Researcher: How does a nanobody grip a surface that mixes exposed hydrophobic side chains with charges of both signs? That is the problem on ClpS, the ATP-dependent Clp protease adapter protein from Pseudomonadota.

The target is: MSTSSQNDLLLAPSAQKSDVAQPDLFEVVLHNDDYTTMDFVIEVICRFFYQTAEVAEKLMLKVHFEGSAVVGIFPRDIAETKARQVIAYAREKGHPLMCSIRPQ

The starting nanobody is: EVQLVESGGGLVQPGGSLRLSCAASGFTLNSYWISWVRQAPGKGLEWVSYIRDGDNYMNYADSVKGRFTISRDNSKNTLYLQMNSLRAEDTASYYCARLTDFLSGRDVWGQGTLVTVSS

Backbone model:
Amino acid sequence: MSTSSQNDLLLAPSAQKSDVAQPDLFEVVLHNDDYTTMDFVIEVICRFFYQTAEVAEKLMLKVHFEGSAVVGIFPRDIAETKARQVIAYAREKGHPLMCSIRPQ
Amino acid sequence: EVQLVESGGGLVQPGGSLRLSCAASGFTLNSYWISWVRQAPGKGLEWVSYIRDGDNYMNYADSVKGRFTISRDNSKNTLYLQMNSLRAEDTASYYCARLTDFLSGRDVWGQGTLVTVSS
């Protein structure tokens, strides 16, 4: 073995990872329901996903007519955090809005 | 008696154009958010475009942006969808809907008009 695993580790992981792999990305998804208001959904999208009001309106209409919409794409830990924050905020404000994540 | 009636659908070749109309009665279009929504055969609903009450702000789904234009003629209480550069994937029944306040509430719908884009 030519030496030392240090050289092999530095060469193999860095080169392969930076050339080919990206972090696994997750979609954050809002789901339709009968009780959450359209204005609240617009507020959530602006507050937690940093979209303009105009983009939030489009996404809200997709949730309304299509049943669900992707509102953001993040690495897994961030997507999980965003989904939890949305659910907690919705429950604090009295809305049953559901938010989930899924692999892209 | 609130009604929405779509018209203007038909058969058109790829690259062609159509203009759809949505005539409203029993209410003033300019007082509500109105959307165009479509349903391809065997598929779910797809939001296409909307126009807001009052301020006339309008926006489009990414799939139609640059090809479709929503407009409203308040003197005729009629909404339009100008569809240009039509593609086979635009084949669908097209509906206009007056929106409610709730995420999943009961919108007011028209009966739809069929657009077929085919050679």
């Amino acid at each position: 073995m030519s030496t030392s695993s240090q050289n092999d580790l530095l060469l193999a992981p860095s080169a392969q990872k930076s050339d080919v792999a990206q972090p696994d990305l997750f979609e954050v998804v809002l789901h339709n329901d009968d009780y959450t208001t359209m204005d609240f959904v617009i507020e959530v999208i602006c507050r937690f996903f940093y979209q303009t009001a105009e983009v939030a309106e489009k996404l809200m209409l997709k949730v309304h007519f299509e049943g669900s919409a992707v509102v953001g794409i993040f690495p897994r830990d961030i997507a999980e955090t965003k989904a939890r924050q949305v659910i907690a905020y919705a429950r604090e404000k009295g809305h049953p809005l559901m938010c989930s994540i899924r692999p892209q | 008696e609130v009604q929405l009636v779509e018209s203007g659908g038909g058969l058109v070749q790829p690259g062609g154009s159509l203009r759809l109309s949505c005539a409203a009665s029993g209410f003033t279009l300019n007082s509500y958010w109105i959307s165009w929504v479509r349903q391809a055969p065997g598929k779910g609903l797809e939001w296409v475009s909307y126009i807001r009450d009052g301020d006339n702000y309008m926006n489009y789904a990414d799939s139609v942006k640059g090809r479709f234009t929503i407009s409203r003629d308040n003197s005729k209480n009629t909404l339009y969808l100008q569809m240009n550069s039509l593609r086979a994937e635009d084949t669908a029944s097209y509906y206009c809907a007056r929106l409610t306040d709730f995420l999943s509430g009961r919108d007011v719908w028209g009966q739809g008009t069929l657009v077929t884009v085919s050679s």

Modeller: Every structure and outcome here is computed, and no affinity is measured. Numbering runs sequentially along each chain, without an antibody scheme.

Researcher: Take W33F with N59E. The binder's W33 lies against target E57, and its N59 against target K58.

Modeller: That is a large predicted loss. No reliable pose emerges, so neither substitution can be singled out.

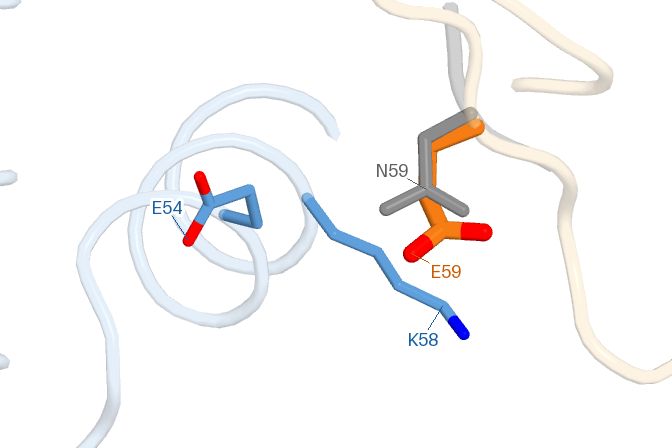
N59E near target E54 and K58, with the old side chain gray, the new one orange and target residues blue. The close-ups each come from a single predicted structure, whose polar contacts are dashed; the text goes by what most predictions agree on, which may be fewer bonds.

Researcher: From the start again, L99Y and D101S? In CDR3, L99 touches target F65, and D101 shares a backbone hydrogen bond with target M38.

Modeller: The modelled interaction gets weaker. Y99 reaches target M38, L61 and F65, but S101 loses the backbone bond, and neighboring contacts with target D33 and H64 lapse. The loop may shift.

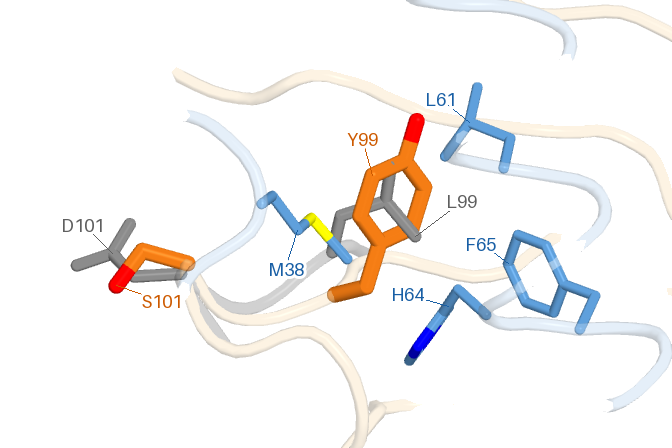
L99Y and D101S with target M38, L61, H64 and F65.

Researcher: What about R52L, D101I and L103E? R52 forms a salt bridge with target E57, D101 bonds to M38, and L103 nestles among target N32, T36, V41 and V63.

Modeller: This variant is far less likely to bind, by the model, and has no dependable pose. Removing a salt bridge and putting charge in a partly hydrophobic recess could both cost.

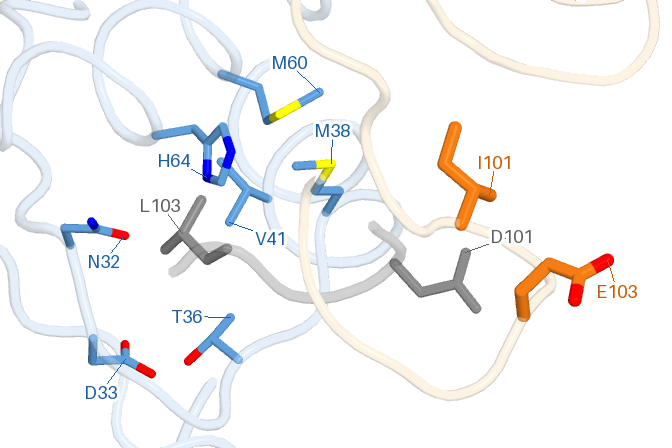
L103E and D101I, overlaid on the earlier pose, near target T36, M38 and V41.

Researcher: And N59D with S104N? N59 touches target K58, while S104 hydrogen-bonds to target N32, D33 and D34.

Modeller: Predicted affinity increases, making this the current lead. D59 adds a salt bridge to K58, and N104 keeps the polar contacts while adding a backbone bond to N32. Either could help.

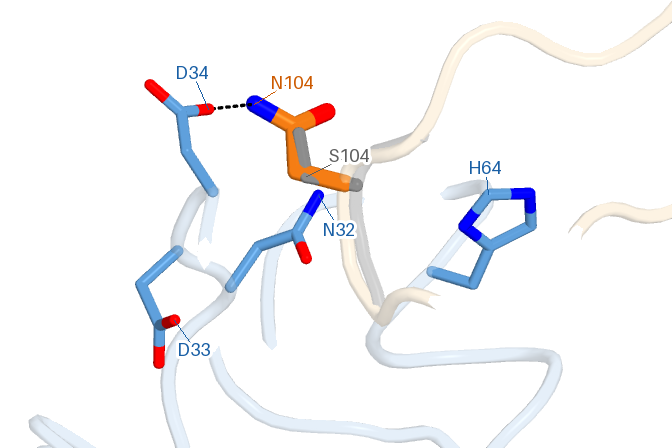
S104N with target N32, D33, D34 and H64.

Researcher: On that lead, R52Y and D107Y? R52 pairs with target E57, and D107 hydrogen-bonds to target H64.

Modeller: Together they are predicted to be very harmful, leaving no credible pose. Tyrosine probably cannot replace these charged partners.

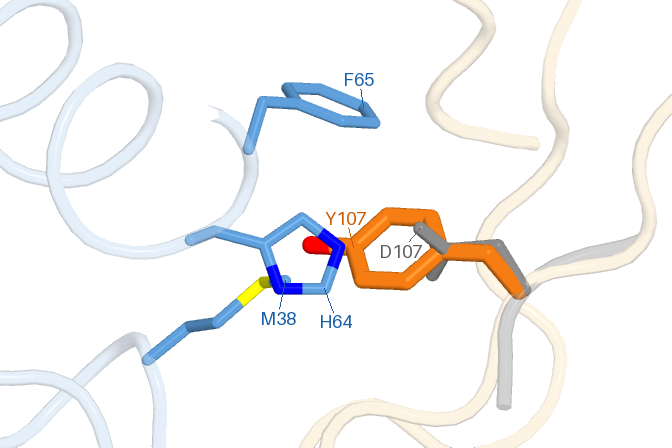
D107Y, overlaid on the earlier pose, near target M38, H64 and F65.

Researcher: Suppose R52L comes with L99V, changing the partners of target E57 and F65.

Modeller: Predicted affinity falls sharply, and the model cannot place the binder with confidence. Leucine offers E57 no charge, and valine may fall short of F65.

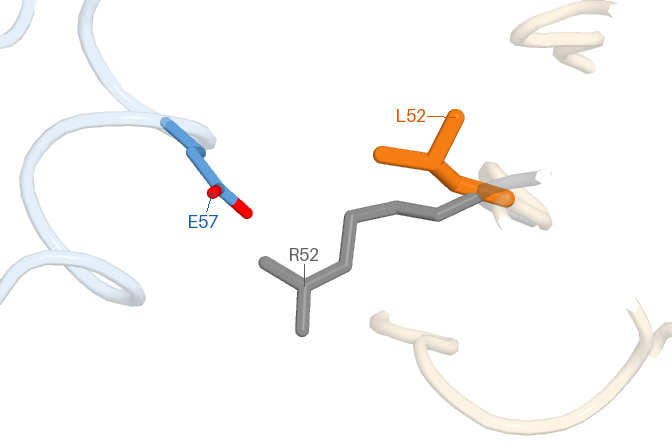
R52L, overlaid on the earlier pose, beside target E57.

Researcher: How about R52Y, Y57Q and N104F? Besides R52's salt bridge, this involves Y57's contact with target E54 and N104's bonds to target residues 32 to 34.

Modeller: The predicted loss is large, with no trustworthy pose. Phenylalanine's side chain cannot hydrogen-bond, though losing R52 might be enough.

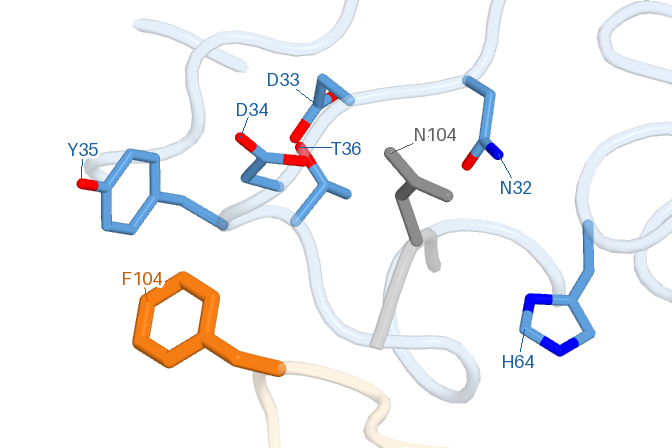
N104F, overlaid on the earlier pose, near target N32, D33 and D34.

Researcher: What does S35K do alone? S35, in CDR1, sits against target F65.

Modeller: It makes the binder much less likely to bind, by the model, and no pose is convincing. A long, charged side chain probably cannot fit beside that ring.

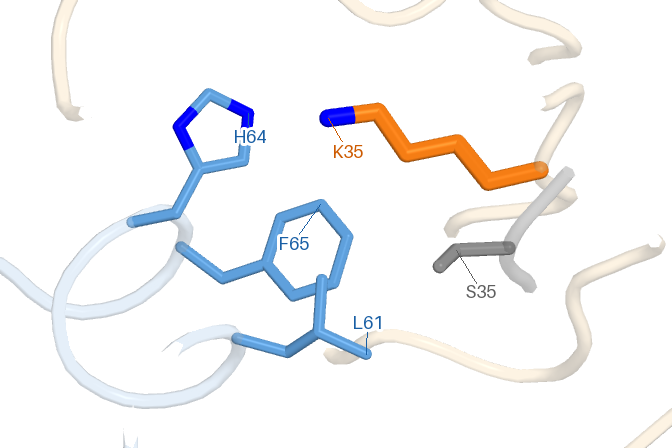
S35K with target L61, H64 and F65.

Researcher: Consider Y57D and D101L. Y57 rests on target E54, and D101 has its backbone bond to target M38.

Modeller: The modelled interaction gets much weaker, without a reliable pose. Aspartate could repel E54, but the leucine's share is unknown.

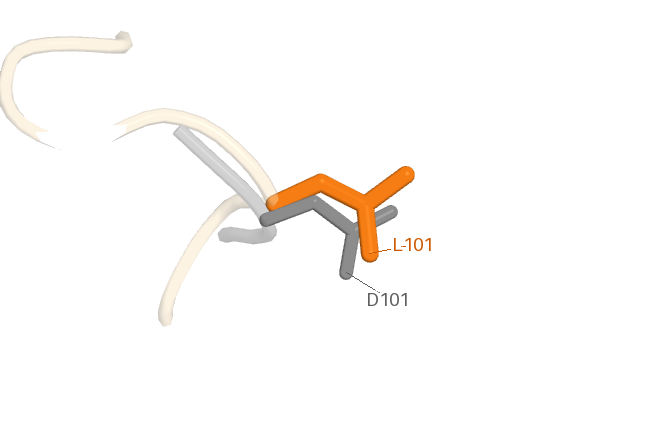
D101L, with no target residue close enough to draw.

Researcher: And W33F with Y57W, swapping the rings that touch target E57 and E54?

Modeller: Predicted affinity decreases greatly. F33 touches target L61 instead of E57, W57 stays on E54, and L99 picks up target H64. These contacts don't explain the drop, though both variants containing W33F fare badly.

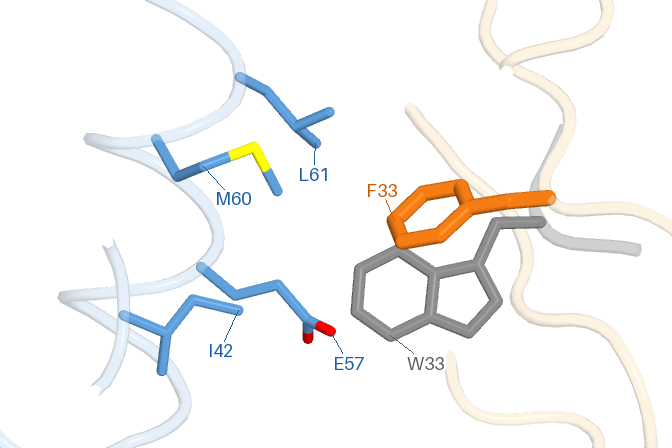
W33F with target I42, E57, M60 and L61.

Researcher: What of N30S, T100D and D101S? N30 has no steady contact, T100 grazes target M38, and D101 bonds to its backbone.

Modeller: They are predicted to be harmless but no better, so the current lead stays. S101 keeps the backbone bond and the others remain peripheral. That suggests the earlier loss with D101S depended on L99Y.

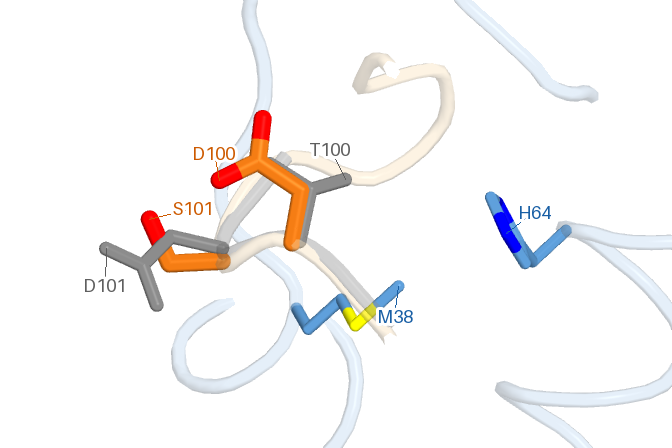
D101S and T100D with target M38 and H64.

Researcher: Take Y50F and A97Q. Y50 hydrogen-bonds to target E57 and touches L61, while A97 meets target F65.

Modeller: A large predicted loss follows, with no settled pose. Phenylalanine lacks the hydroxyl for E57, and glutamine may crowd F65.

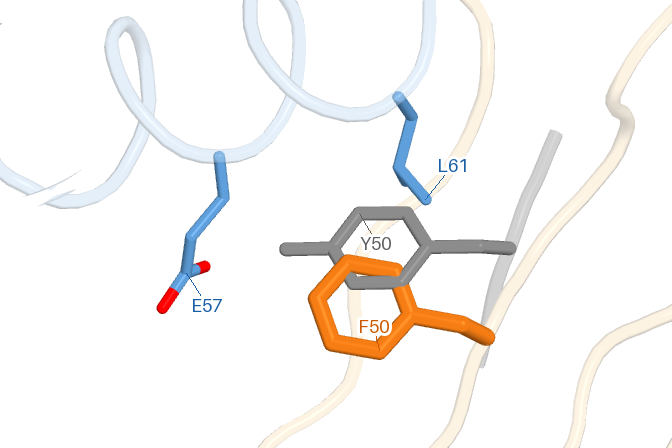
Y50F with target E57 and L61.

Researcher: How does R52Y fare with F102S? R52 bridges to target E57, and F102 leans on target T37.

Modeller: The pair is predicted to be strongly harmful, and the pose is uncertain. Every variant lacking R52 so far behaves this way, so it says little about position 102.

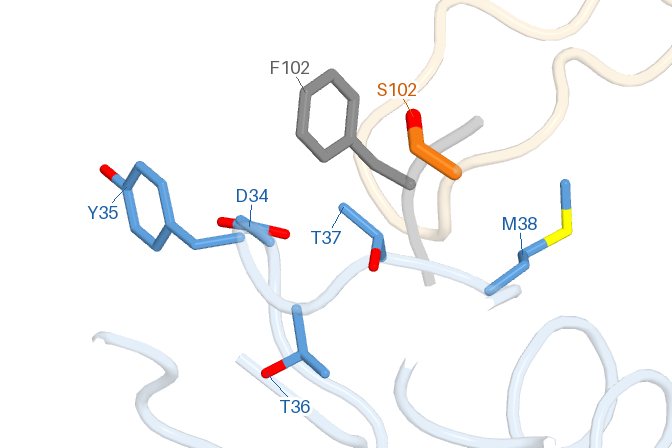
F102S with target Y35, T36 and T37.

Researcher: And Y50V, T100S and L103V? Y50 touches target E57 and L61, T100 brushes target M38, and L103 fills the recess by target T36, V41, M60 and V63.

Modeller: Predicted affinity decreases. V50 keeps only L61, S100 has no steady contact, and V103 reaches just T36 and M38. N104 also loses its bonds to target N32. The shorter side chains probably leave gaps.

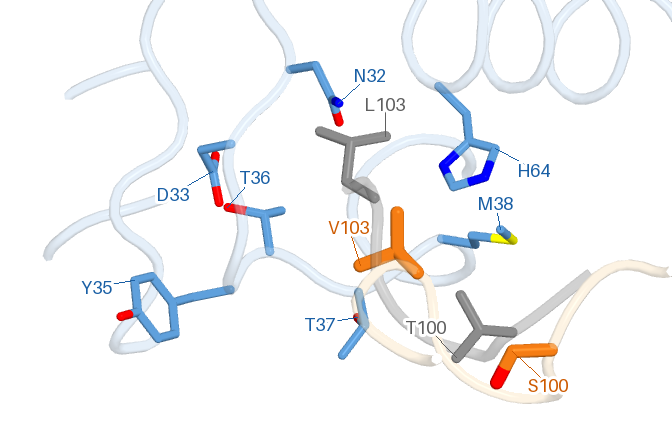
L103V and T100S near target N32, T36 and M38.

Researcher: What about F102K alone, replacing the ring on target T37?

Modeller: That is a predicted gain and becomes the current lead. K102 only skims target residues 34 to 38 and H64, so contacts don't explain it. Attraction to the nearby target aspartates is one possibility.

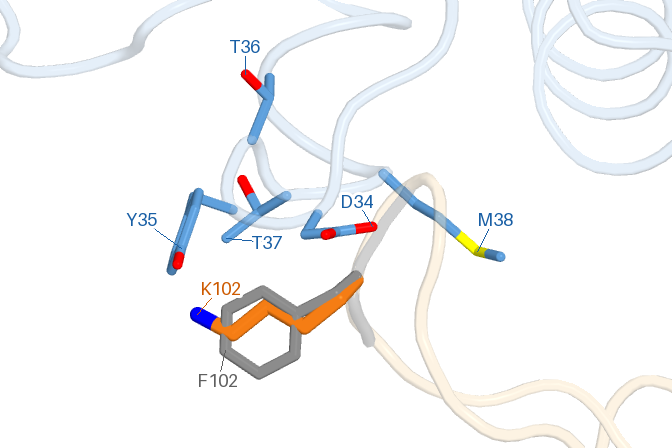
F102K with target D34, Y35, T36, T37 and M38.

Researcher: From there, L99F, T100Y and L103P? L99 touches target M38, L61 and F65, and T100 grazes M38 and H64. L103 occupies its recess, with backbone bonds to target T36 and H64.

Modeller: The modelled interaction gets stronger, and all three carry forward. F99 spans target M38, M60, L61, H64 and F65, Y100 hardly touches H64, and P103 rests on target Y35. D101 and N104 lose backbone bonds, but K102 now hydrogen-bonds to target N32, D33 and H64. The loop seems to rearrange, and no one substitution can take the credit.

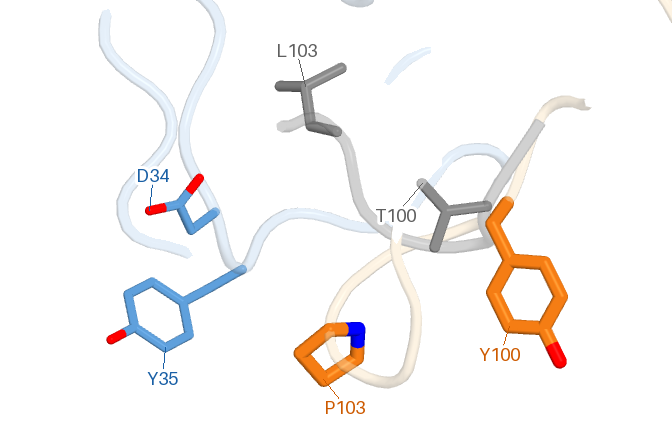
L103P and T100Y near target D34 and Y35, with the old binder overlaid on the new pose.

Researcher: Then A97M, K102N and D107Q? A97 meets target F65, K102 makes those hydrogen bonds, and D107 bonds to target H64.

Modeller: This is far less likely to bind, by the model, with no believable pose. Methionine may crowd F65, while both of H64's hydrogen-bond partners change at once.

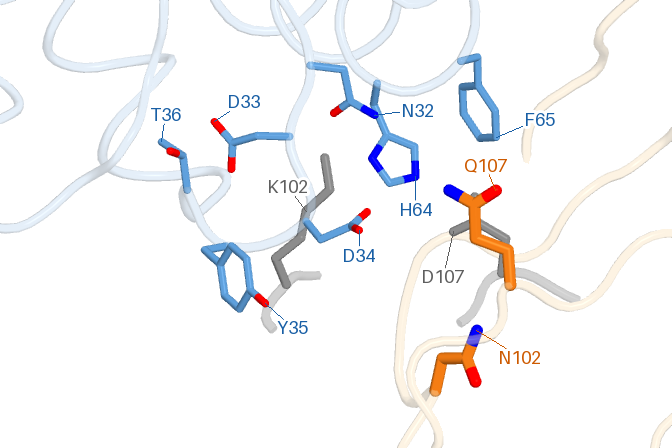
K102N and D107Q, overlaid on the earlier pose, near target N32, D33 and H64.

Researcher: Consider Y57T, Y100F and D101E. Y57 touches target E54, Y100 grazes target H64, and D101 contacts target T37 and bonds to M38's backbone.

Modeller: They bring a predicted loss. T57 leaves E54, F100 stays peripheral, and E101 loses the bond and approaches target D39. Lost packing and repulsion may both contribute.

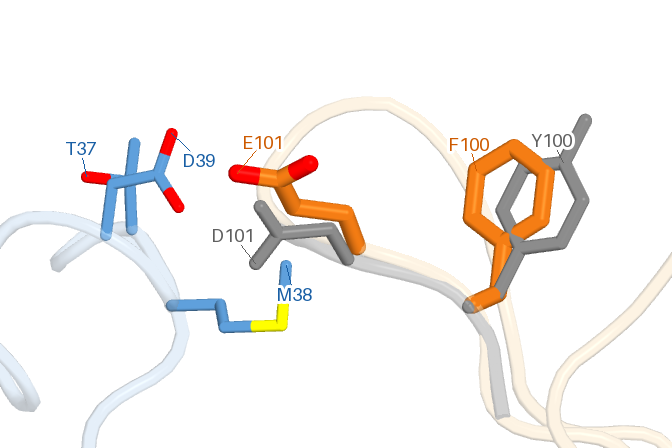
D101E and Y100F with target T37, M38 and D39.

Researcher: And R52K, A97R and Y100R? The old residues pair with target E57, touch F65 and graze H64, respectively.

Modeller: Predicted affinity drops steeply, and no pose is secure. Lysine keeps the charge at 52, but arginine at 97 probably crowds F65, so we cannot judge lysine separately.

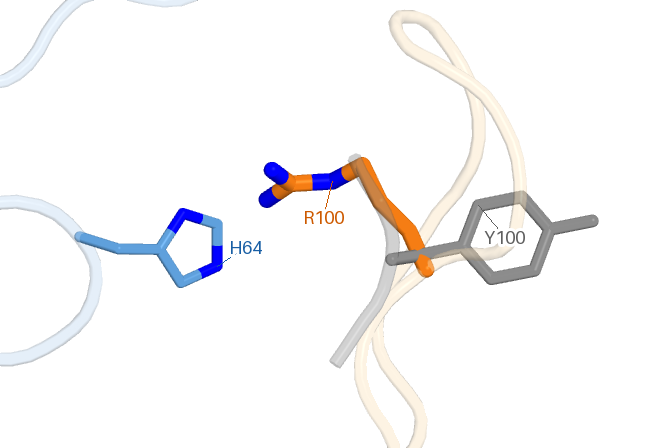
Y100R, overlaid on the earlier pose, near target H64.

Researcher: Which design comes out best overall?

Modeller: The one carrying N59D, L99F, T100Y, F102K, L103P and S104N. It is far more likely to bind than the start, by the model, and its predicted interface is confident.

Its sequence is: EVQLVESGGGLVQPGGSLRLSCAASGFTLNSYWISWVRQAPGKGLEWVSYIRDGDNYMDYADSVKGRFTISRDNSKNTLYLQMNSLRAEDTASYYCARFYDKPNGRDVWGQGTLVTVSS

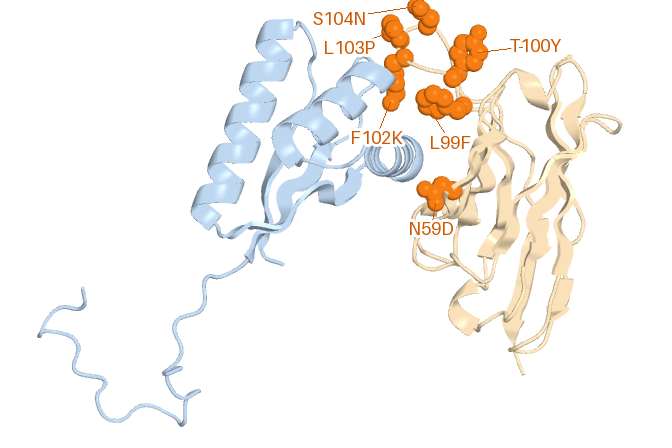
The whole final complex, target pale blue and binder pale orange, with side chains that differ from the start as orange spheres.

Researcher: So what does this target want?

Modeller: The predictions favor enclosing target F65 with the binder's small S35 and A97, hydrophobic V37, and aromatic W47, F99 and W109. On the same helix, target E57 is met by the binder's R52, Y50 and W33, E54 by Y57, and K58 by the acidic D59 and D62. In CDR3, they favor K102 and D107 hydrogen-bonding to target H64, a short polar residue at 101, and P103 on target Y35 in combination with F99 and Y100.

They disfavor long side chains at 35 and 97, replacing R52, and acids reaching toward target E54 or D39. Of those warnings, only S35K rests on a lone substitution, and the rest are inferred from combinations.